A lone phenylalanine stands out on one face of phosphoribosyl-ATP pyrophosphatase, among glutamines, small residues and aliphatic side chains contributed by helices and their connecting loops. This bacterial enzyme of histidine biosynthesis is the target, and the binder is a nanobody directed at that face.

Target sequence: MDRKTFEELFAELQQKATGDPATSRTAELVGKGVHAIGKKVVEEAAEVWMAAEYEGADATAEEISQLLYHLQVMMIARGISLDDVYSHL

Starting nanobody: DVQLVESGGGLVQAGGSLRLSCAASGFTFPALVEYWGRQAPGKGREWVSGIHVTFGTTAYAKSVKGRFTISRDNAKNTLYLQMNNLKPEDTALYYCARLENGPYGLLYWGQGTQVTVSS

Predicted structure:
């Protein structure tokens, strides 16, 4: 698979979050809870901002991808589906 | 008080089957993910299977995939493990664990039920 959509990533993370926390980063992070995940979300949002101001498009896109990942981990940790989020768009 | 109580263990011959249950009570927050783990004599704990309660996704350790099935009865707040084609190496104390869907990500586990598989 060459590329993932946001929807495909969510399906993958749902599966990974169900797995062994000792071998799955997603399961491990979900197990740490909302406080730990929230700190990662804020950290990645700051990295997006700094990359946009001081680096380039490739670096910014990489940080955006990390932010999107951690947002999906938060959704999984709270049992929030894509449709739940989309209904507010 | 929160409580996880496993049952259904016992002695079974190789090739046999058992169904384990884990009844949950007293929890304030619903389950997010539930697991089965096991601990064989003289070994560390081994993760066996998991289920995400909201999304219904399941996962299994390679050593049990195809032989064990995790499931949940939401109305009874009870987790199950159907174990088929049991082998002597499946002998262990089997315990359930519950990751709570709440702000702190608390993980609870039961005391376990013994499964012994004779050759």
């Amino acid at each position: 698979m060459d590329r993932k959509t946001f929807e495909e990533l969510f399906a993958e993370l749902q599966q990974k979050a169900t797995g062994d926390p000792a071998t799955s980063r997603t399961a491990e992070l979900v197990g740490k809870g909302v406080h730990a995940i929230g700190k990662k979300v804020v950290e990645e949002a700051a990295e997006v901002w700094m990359a946009a101001e001081y680096e380039g498009a490739d670096a910014t896109a990489e940080e955006i991808s990390q932010l999107l990942y951690h947002l999906q981990v938060m959704m999984i940790a709270r049992g929030i589906s894509l449709d739940d989020v989309y209904s507010h768009l | 008080d929160v409580q996880l109580v496993e049952s259904g263990g016992g002695l079974v011959q190789a090739g046999g089957s058992l169904r384990l249950s884990c009844a949950a009570s007293g929890f304030t927050f619903p389950a997010l993910v539930e697991y089965w783990g096991r601990q064989a004599p003289g070994k560390g704990r081994e993760w066996v299977s998991g289920i995400h309660v909201t999304f219904g996704t399941t996962a299994y350790a390679k050593s049990v995939k195809g032989r064990f099935t995790i499931s949940r009865d939401n109305a009874k707040n009870t987790l199950y493990l159907q174990m088929n084609n049991l082998k002597p190496e499946d002998t262990a104390l089997y315990y359930c664990a519950r990751l709570e869907n709440g702000p702190y990500g608390l993980l609870y586990w039961g005391q376990g039920t013994q499964v012994t598989v004779s050759s």

All structures and effects on binding described here come from computational prediction, and none has been measured in a laboratory. Residues are numbered sequentially along each chain, so nanobody positions do not follow an antibody numbering scheme. Each candidate is made from the current lead, the best design up to that point, and compared with it.

In the starting model, the nanobody's CDR2 loop meets the target's F10, Q14, Q15 and T18, along with part of the stretch from I76 to S81. CDR1 reaches the target's A77 and P21, and CDR3 lies against its V30 and G31. The nanobody's framework also takes part, with W47 resting on the target loop at G19 and D20.

## Candidate 1: L99Y

The L99Y variant's predicted binding to the target parallels that of the starting design. In CDR3, L99 lies against the target's V30 and G31. Tyrosine keeps only the G31 contact, and the nanobody's Y35 also loses its contact with target P21. The larger aromatic side chain seems to be accommodated without finding anything useful to do, and the starting design remains the current lead.

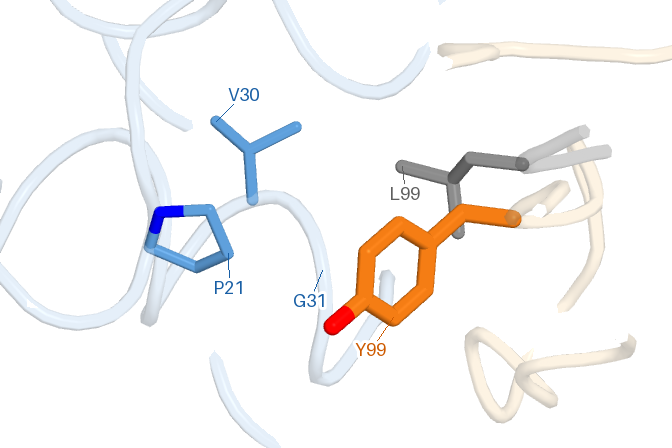
L99Y near target P21, V30 and G31, with the old side chain in gray, the new one in orange and the target's residues in blue. The close-ups each come from a single predicted structure, whose polar contacts are dashed; some don't hold up in repeat predictions, and the text doesn't count them.

## Candidate 2: G50I

G50I lowers this binder's predicted affinity. G50, in CDR2, only grazes the target's T18, and with isoleucine there the nanobody cannot be placed on the target with confidence. Glycine has no side chain, so a plausible reading is that a bulky, branched replacement crowds the approach to T18 or disturbs neighboring nanobody residues. Glycine stays.

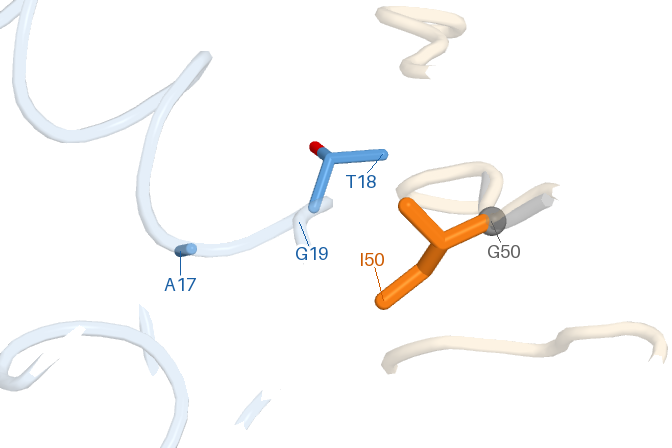
G50I, laid onto the earlier design's pose, with target A17, T18 and G19.

## Candidate 3: T57V

The modelled effect of T57V is probably a gain in affinity. In CDR2, T57 lies against the target's Q14 and forms hydrogen bonds to the Q14 backbone and to T18. Valine gives up those bonds and rests against both Q14 and Q15.

The two side chains have nearly the same shape, with a methyl group in valine where threonine has a hydroxyl. A hydroxyl must shed water to bond across an interface, so its net contribution can be small, and nonpolar contact with the carbon portions of the glutamines may be worth more here. T57V is carried forward in the current lead.

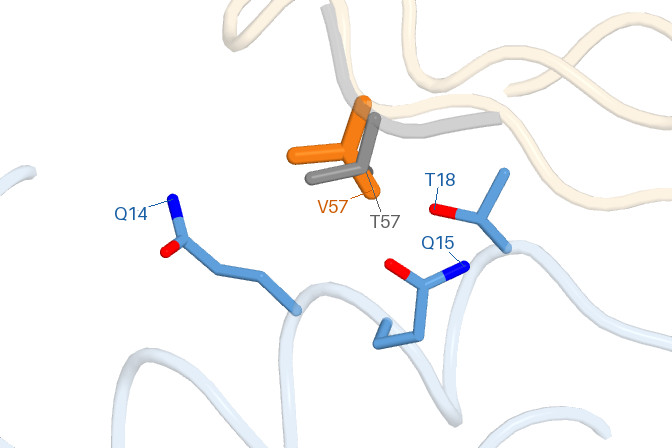
T57V beside target Q14, Q15 and T18.

## Candidate 4: G50H and P103L

With G50H and P103L together, the complex is predicted to form far less readily. In the current lead, G50 sits at the edge of target T18, while P103 in CDR3 makes backbone-to-backbone hydrogen bonds with the target's V34 and H35. The variant has no reliable bound arrangement from which to read new contacts.

Histidine could cause the same crowding suspected for isoleucine at position 50, and losing proline could loosen CDR3. The two effects cannot be separated here, and neither substitution is kept.

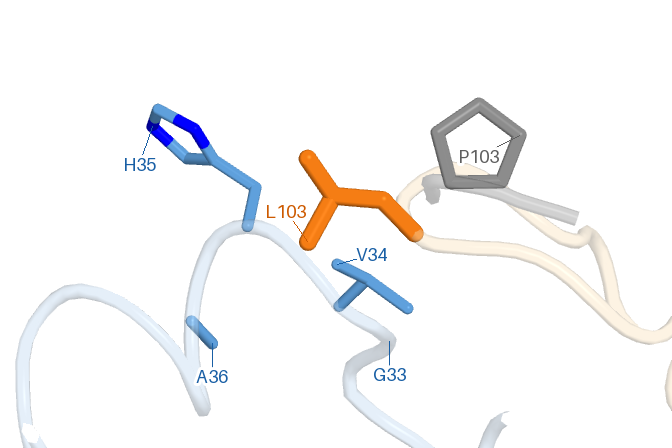
P103L, superimposed on the earlier design's pose, with target G33, V34, H35 and A36.

## Candidate 5: N101L

Assessed for binding to the target, the N101L variant is expected to bind about as strongly as the current lead. N101, in CDR3, forms a hydrogen bond to the target's R78, whereas leucine only brushes A77 and R78. Losing the bond at no evident cost suggests that it contributes little, as is common for polar contacts that compete with water. The current lead is unchanged.

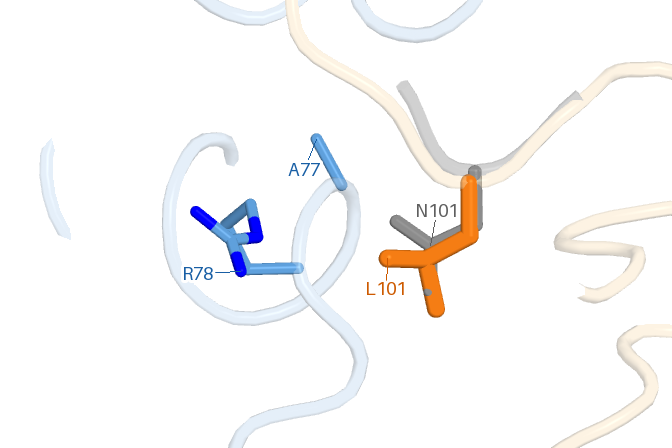
N101L next to target A77 and R78.

## Candidate 6: I51P and G102K

In predicted binding, the variant carrying I51P and G102K falls far short of the current lead. Both original residues make only marginal contact, I51 of CDR2 with target T18 and G102 of CDR3 with target V34. After the change, the model settles on no convincing complex.

Such light contacts do not explain so large a loss. Proline removes a backbone NH and could distort the strand leading into CDR2, while lysine adds bulk and charge where there was no side chain. Either or both could be responsible, and both are dropped.

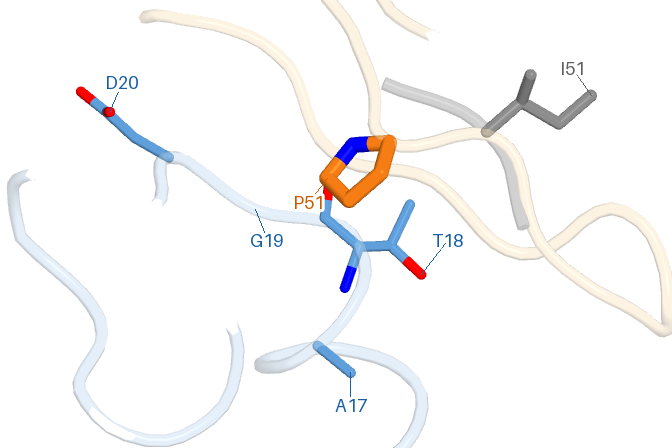
I51P, laid onto the earlier design's pose, with target A17, T18, G19 and D20.

## Candidate 7: V33I

V33I raises the computed affinity of this binder. In CDR1, V33 just reaches the target's A17. Isoleucine, longer by one carbon, makes light contact with A17, T18 and V30, although elsewhere the nanobody's Y104 comes away from target H35. The added carbon may fill a little spare room between these target residues while preserving valine's branched, nonpolar character. V33I joins T57V in the current lead.

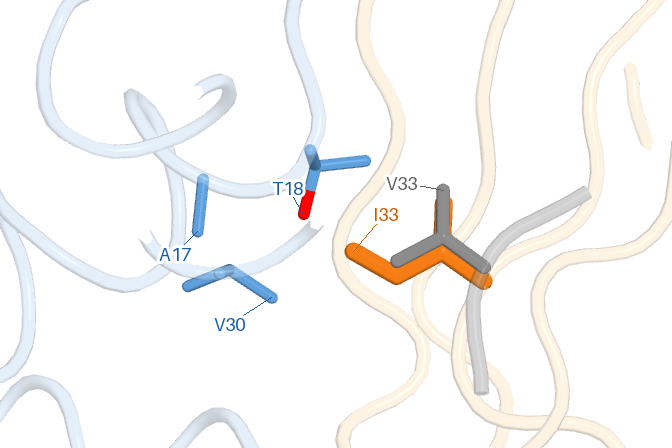
V33I with target A17, T18 and V30.

## Candidate 8: A59G

The prediction for A59G reads as a probable loss in affinity. A59, in CDR2, sits against the target's T18. Glycine replaces that contact with a backbone hydrogen bond to T18, and the nanobody's I33 settles more closely on target A17. These gains apparently do not make up for the missing methyl group, perhaps because glycine also makes the backbone more flexible. Alanine is retained.

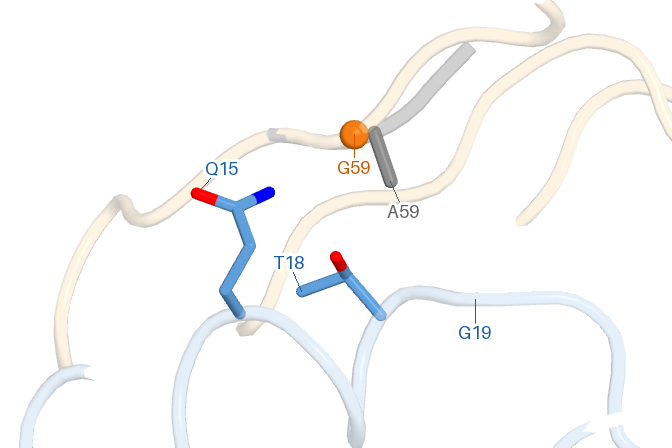
A59G near target Q15, T18 and G19.

## Candidate 9: T54V and N101G

Once T54V and N101G are introduced, the modelled complex forms more readily. In CDR2, V54 lies against the target's G79 just as threonine does. In CDR3, N101 rests on target R78 and hydrogen-bonds to it, including to its backbone, while G101 has no persistent contact with the target. Nearby, the nanobody's G102 gains a backbone-to-backbone hydrogen bond with target V34, and its Y104 returns to target H35.

Glycine may let CDR3 relax toward V34 and H35, and valine may suit the surface at G79 better than a hydroxyl-bearing residue. Neither substitution is tested alone, so the gain belongs to the pair. Both enter the current lead, alongside V33I and T57V.

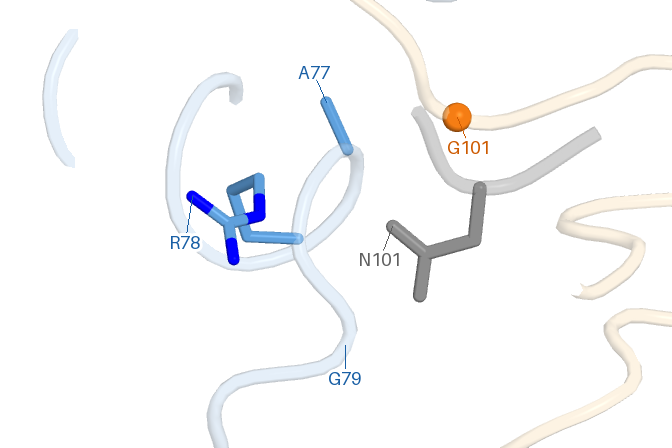
N101G with target A77, R78 and G79.

## Candidate 10: Y35L and F55I

The variant with Y35L and F55I is predicted to bind the target far less strongly than the current lead. Y35, in CDR1, lies on the target's P21. F55, in CDR2, nestles among the target's F10, Q14, I76, G79, I80 and S81. With both rings replaced, no dependable binding geometry emerges.

Leucine and isoleucine are still hydrophobic, which suggests that the reach or flat shape of an aromatic ring matters at one or both positions. The broad contact made by F55 makes it a natural suspect, but this pair does not isolate it. Both substitutions are discarded.

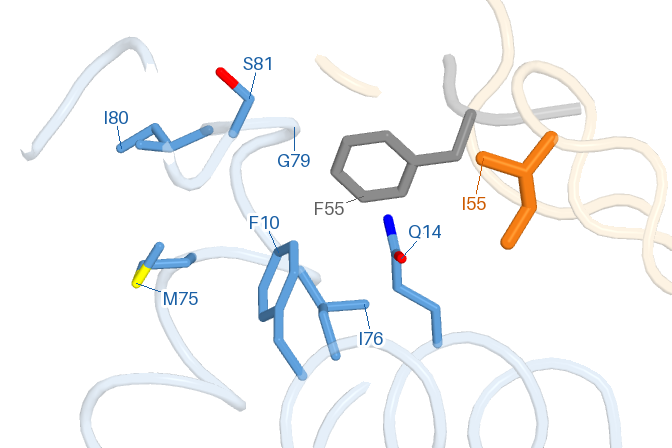
F55I among target F10, Q14, M75, I76, G79, I80 and S81.

## Candidate 11: H52S and F55T

With H52S and F55T, computed binding underperforms the current lead by a wide margin. H52 forms a hydrogen bond to the backbone of target I76, a residue that F55 also touches, so these CDR2 side chains work on the same patch. The variant's position on the target is left uncertain. Serine may be too short to make histidine's bond, and threonine would cover little of the nonpolar surface beneath the phenyl ring. The share of each is unknown, and the current lead stands.

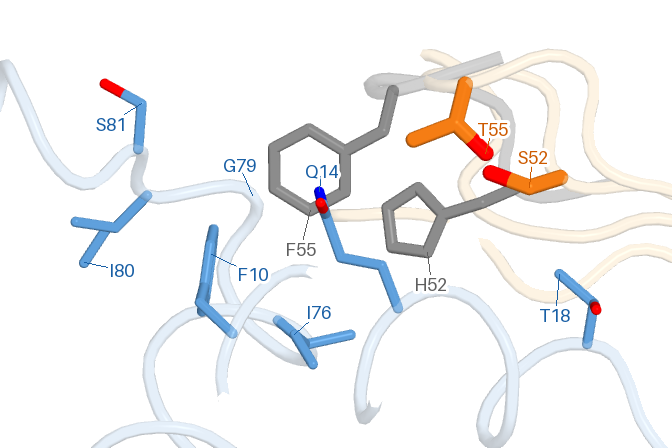
F55T and H52S with target F10, Q14, T18, I76, G79, I80 and S81.

## Candidate 12: G102T

G102T leaves the binder's predicted affinity essentially unchanged. The backbone hydrogen bond between G102 and target V34 gives way to glancing contacts with the target's G33 and V34. This CDR3 position therefore seems able to take a small side chain, and the bond appears to be dispensable or offset by the new contacts. With nothing gained, the current lead keeps glycine.

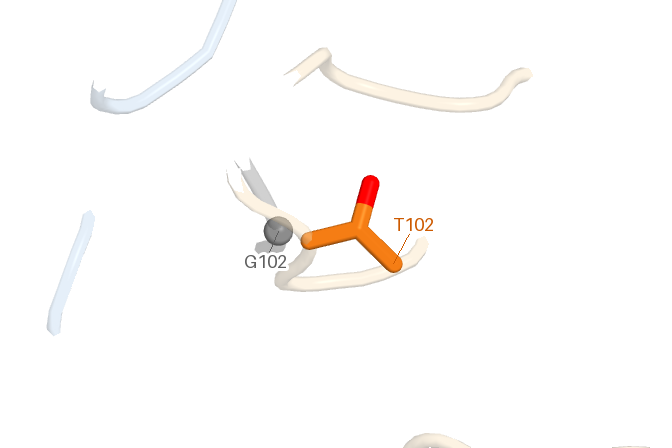
G102T in close-up, with no target residue near enough to be drawn.

## Candidate 13: H52T

Going by the model, H52T probably brings a large loss in affinity. H52 bonds to the backbone of target I76, and the threonine variant yields no trustworthy placement on the target. Here the change at position 52 is isolated, since F55 is still present.

Threonine can form hydrogen bonds but, like serine, is much shorter than histidine. The likely requirement is a polar group held far enough out to reach the target backbone, and the ring may also help shape CDR2. H52 stays.

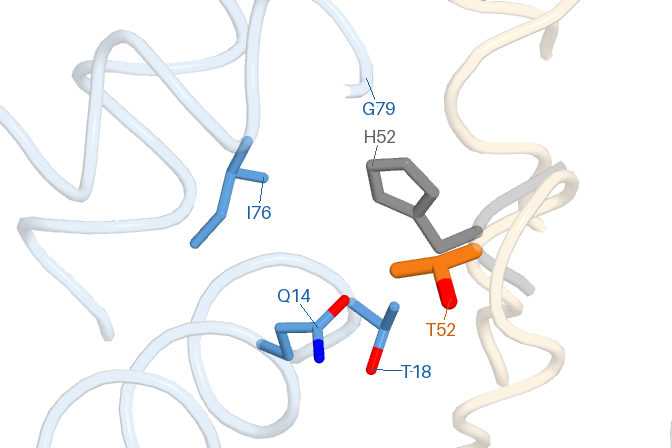
H52T near target Q14, T18, I76 and G79.

## Candidate 14: P103E

After P103E, the complex is expected to form about as readily as before. Glutamate preserves the backbone-to-backbone hydrogen bonds that proline makes with the target's V34 and H35. Because this CDR3 contact runs through the main chain, it can plausibly survive a very different side chain. Proline itself thus seems unnecessary, though that does not establish whether the earlier leucine would be harmless alone. P103E is not carried forward.

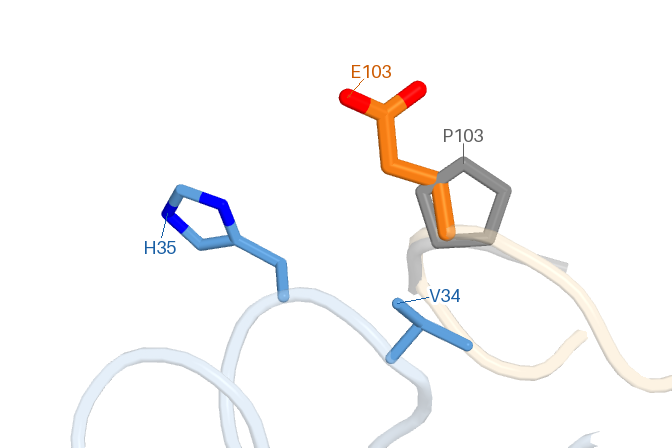
P103E beside target V34 and H35.

## Candidate 15: I33Y

Evaluated against the target, the I33Y variant is computed to bind far less strongly than the current lead. I33 lightly touches the target's A17, T18 and V30. Tyrosine presses against T18 and hydrogen-bonds to the backbone of T18 and G19. The nanobody's V57 also gains contact with T18, while its G102 loses the bond to target V34.

The new contacts look favorable and do not by themselves explain the loss. One possibility is that a space suited to isoleucine takes a tyrosine only by shifting the nanobody out of its better fit. Isoleucine is kept.

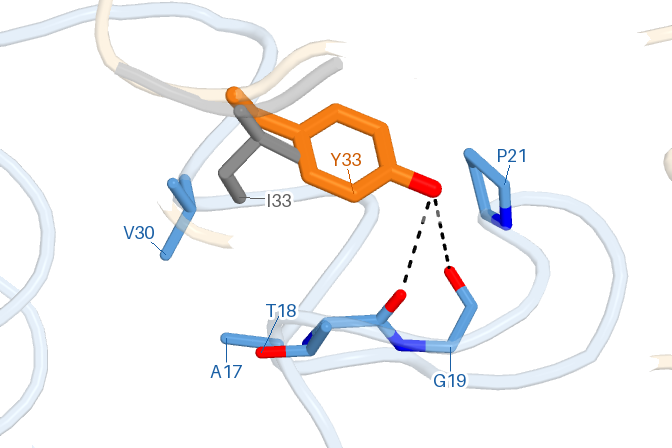
I33Y with target A17, T18, G19, P21 and V30.

## Candidate 16: T58D and L99Y

Predicted binding for the T58D and L99Y variant lags far behind the current lead. The direct contacts are preserved: D58 in CDR2 keeps threonine's backbone hydrogen bond to target Q15, and Y99 lies on target G31 as leucine does. Elsewhere, the nanobody's Y35 leaves target P21 and its G102 loses the bond to target V34.

L99Y alone is about neutral in the starting design, where it also costs the P21 contact. That casts suspicion on the charged aspartate, but CDR3 has since changed and may now tolerate tyrosine less well. The contacts do not settle the question, and neither substitution is adopted.

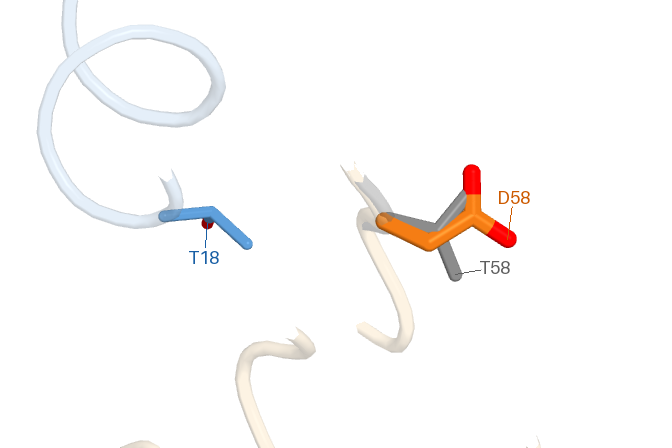
T58D with target T18.

## Candidate 17: L32S

L32S reduces the modelled affinity of this binder. In CDR1, L32 rests on the target's A77, which the shorter, polar serine scarcely reaches. The nanobody's L99 gains contact with target V30, but its Y35 loses P21 and its G102 loses the bond to V34. Leucine probably provides nonpolar cover for A77 and may help hold the neighboring loops in place. L32 is retained.

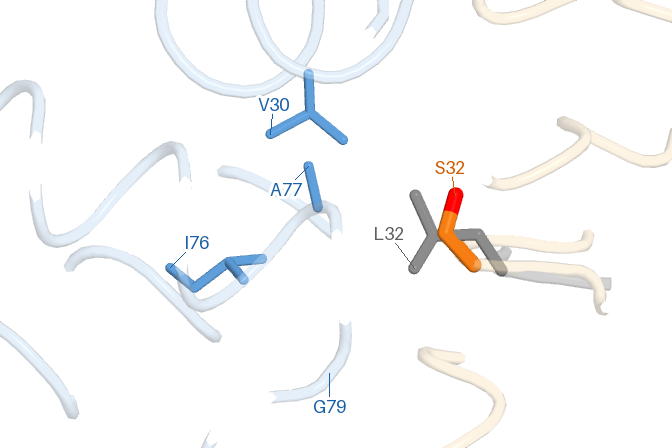
L32S near target V30, I76, A77 and G79.

## The resulting design

The best design overall is candidate 9, which carries V33I, T54V, T57V and N101G. It is predicted to bind far better than the starting nanobody, with moderate confidence in the modelled interface.

Final nanobody: DVQLVESGGGLVQAGGSLRLSCAASGFTFPALIEYWGRQAPGKGREWVSGIHVVFGVTAYAKSVKGRFTISRDNAKNTLYLQMNNLKPEDTALYYCARLEGGPYGLLYWGQGTQVTVSS

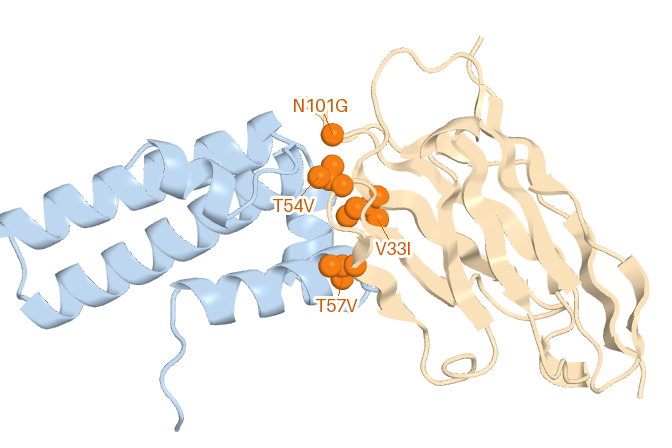
The whole final complex, with the target in pale blue, the binder in pale orange and the side chains that differ from the start as orange spheres.

## What this target wants from a binder

The predictions favor an interface built around CDR2. The nanobody's H52 reaches the backbone of target I76, and its F55 lays an aromatic ring in the patch around target F10, I76 and I80. The evidence for histidine is direct, whereas F55 is only ever replaced together with another residue. Along the target's Q14 to T18 stretch, small nonpolar binder residues are preferred: valine at 57, alanine at 59 and glycine at 50.

In CDR1, the models favor medium-sized aliphatic side chains, with leucine at 32 over target A77 and isoleucine at 33, where valine does less well and tyrosine far worse. The nanobody's aromatic Y35 and W47 cover the target loop from G19 to P21, though neither is tested alone. CDR3 meets target V34 and H35 largely through its backbone and accepts the single substitutions tried at 99, 101, 102 and 103. Glycine at 101 is favored in combination with valine at 54.

The predictions argue against bulk at binder position 50, a large ring at 33, short polar residues at 32 or 52, and removal of the methyl group at 59. Proline at 51, aspartate at 58 and nonaromatic residues at 35 or 55 also warrant caution, although each appears only within an unfavorable pair. Across this site, a close fit in size and shape appears to count for more than added hydrogen bonds.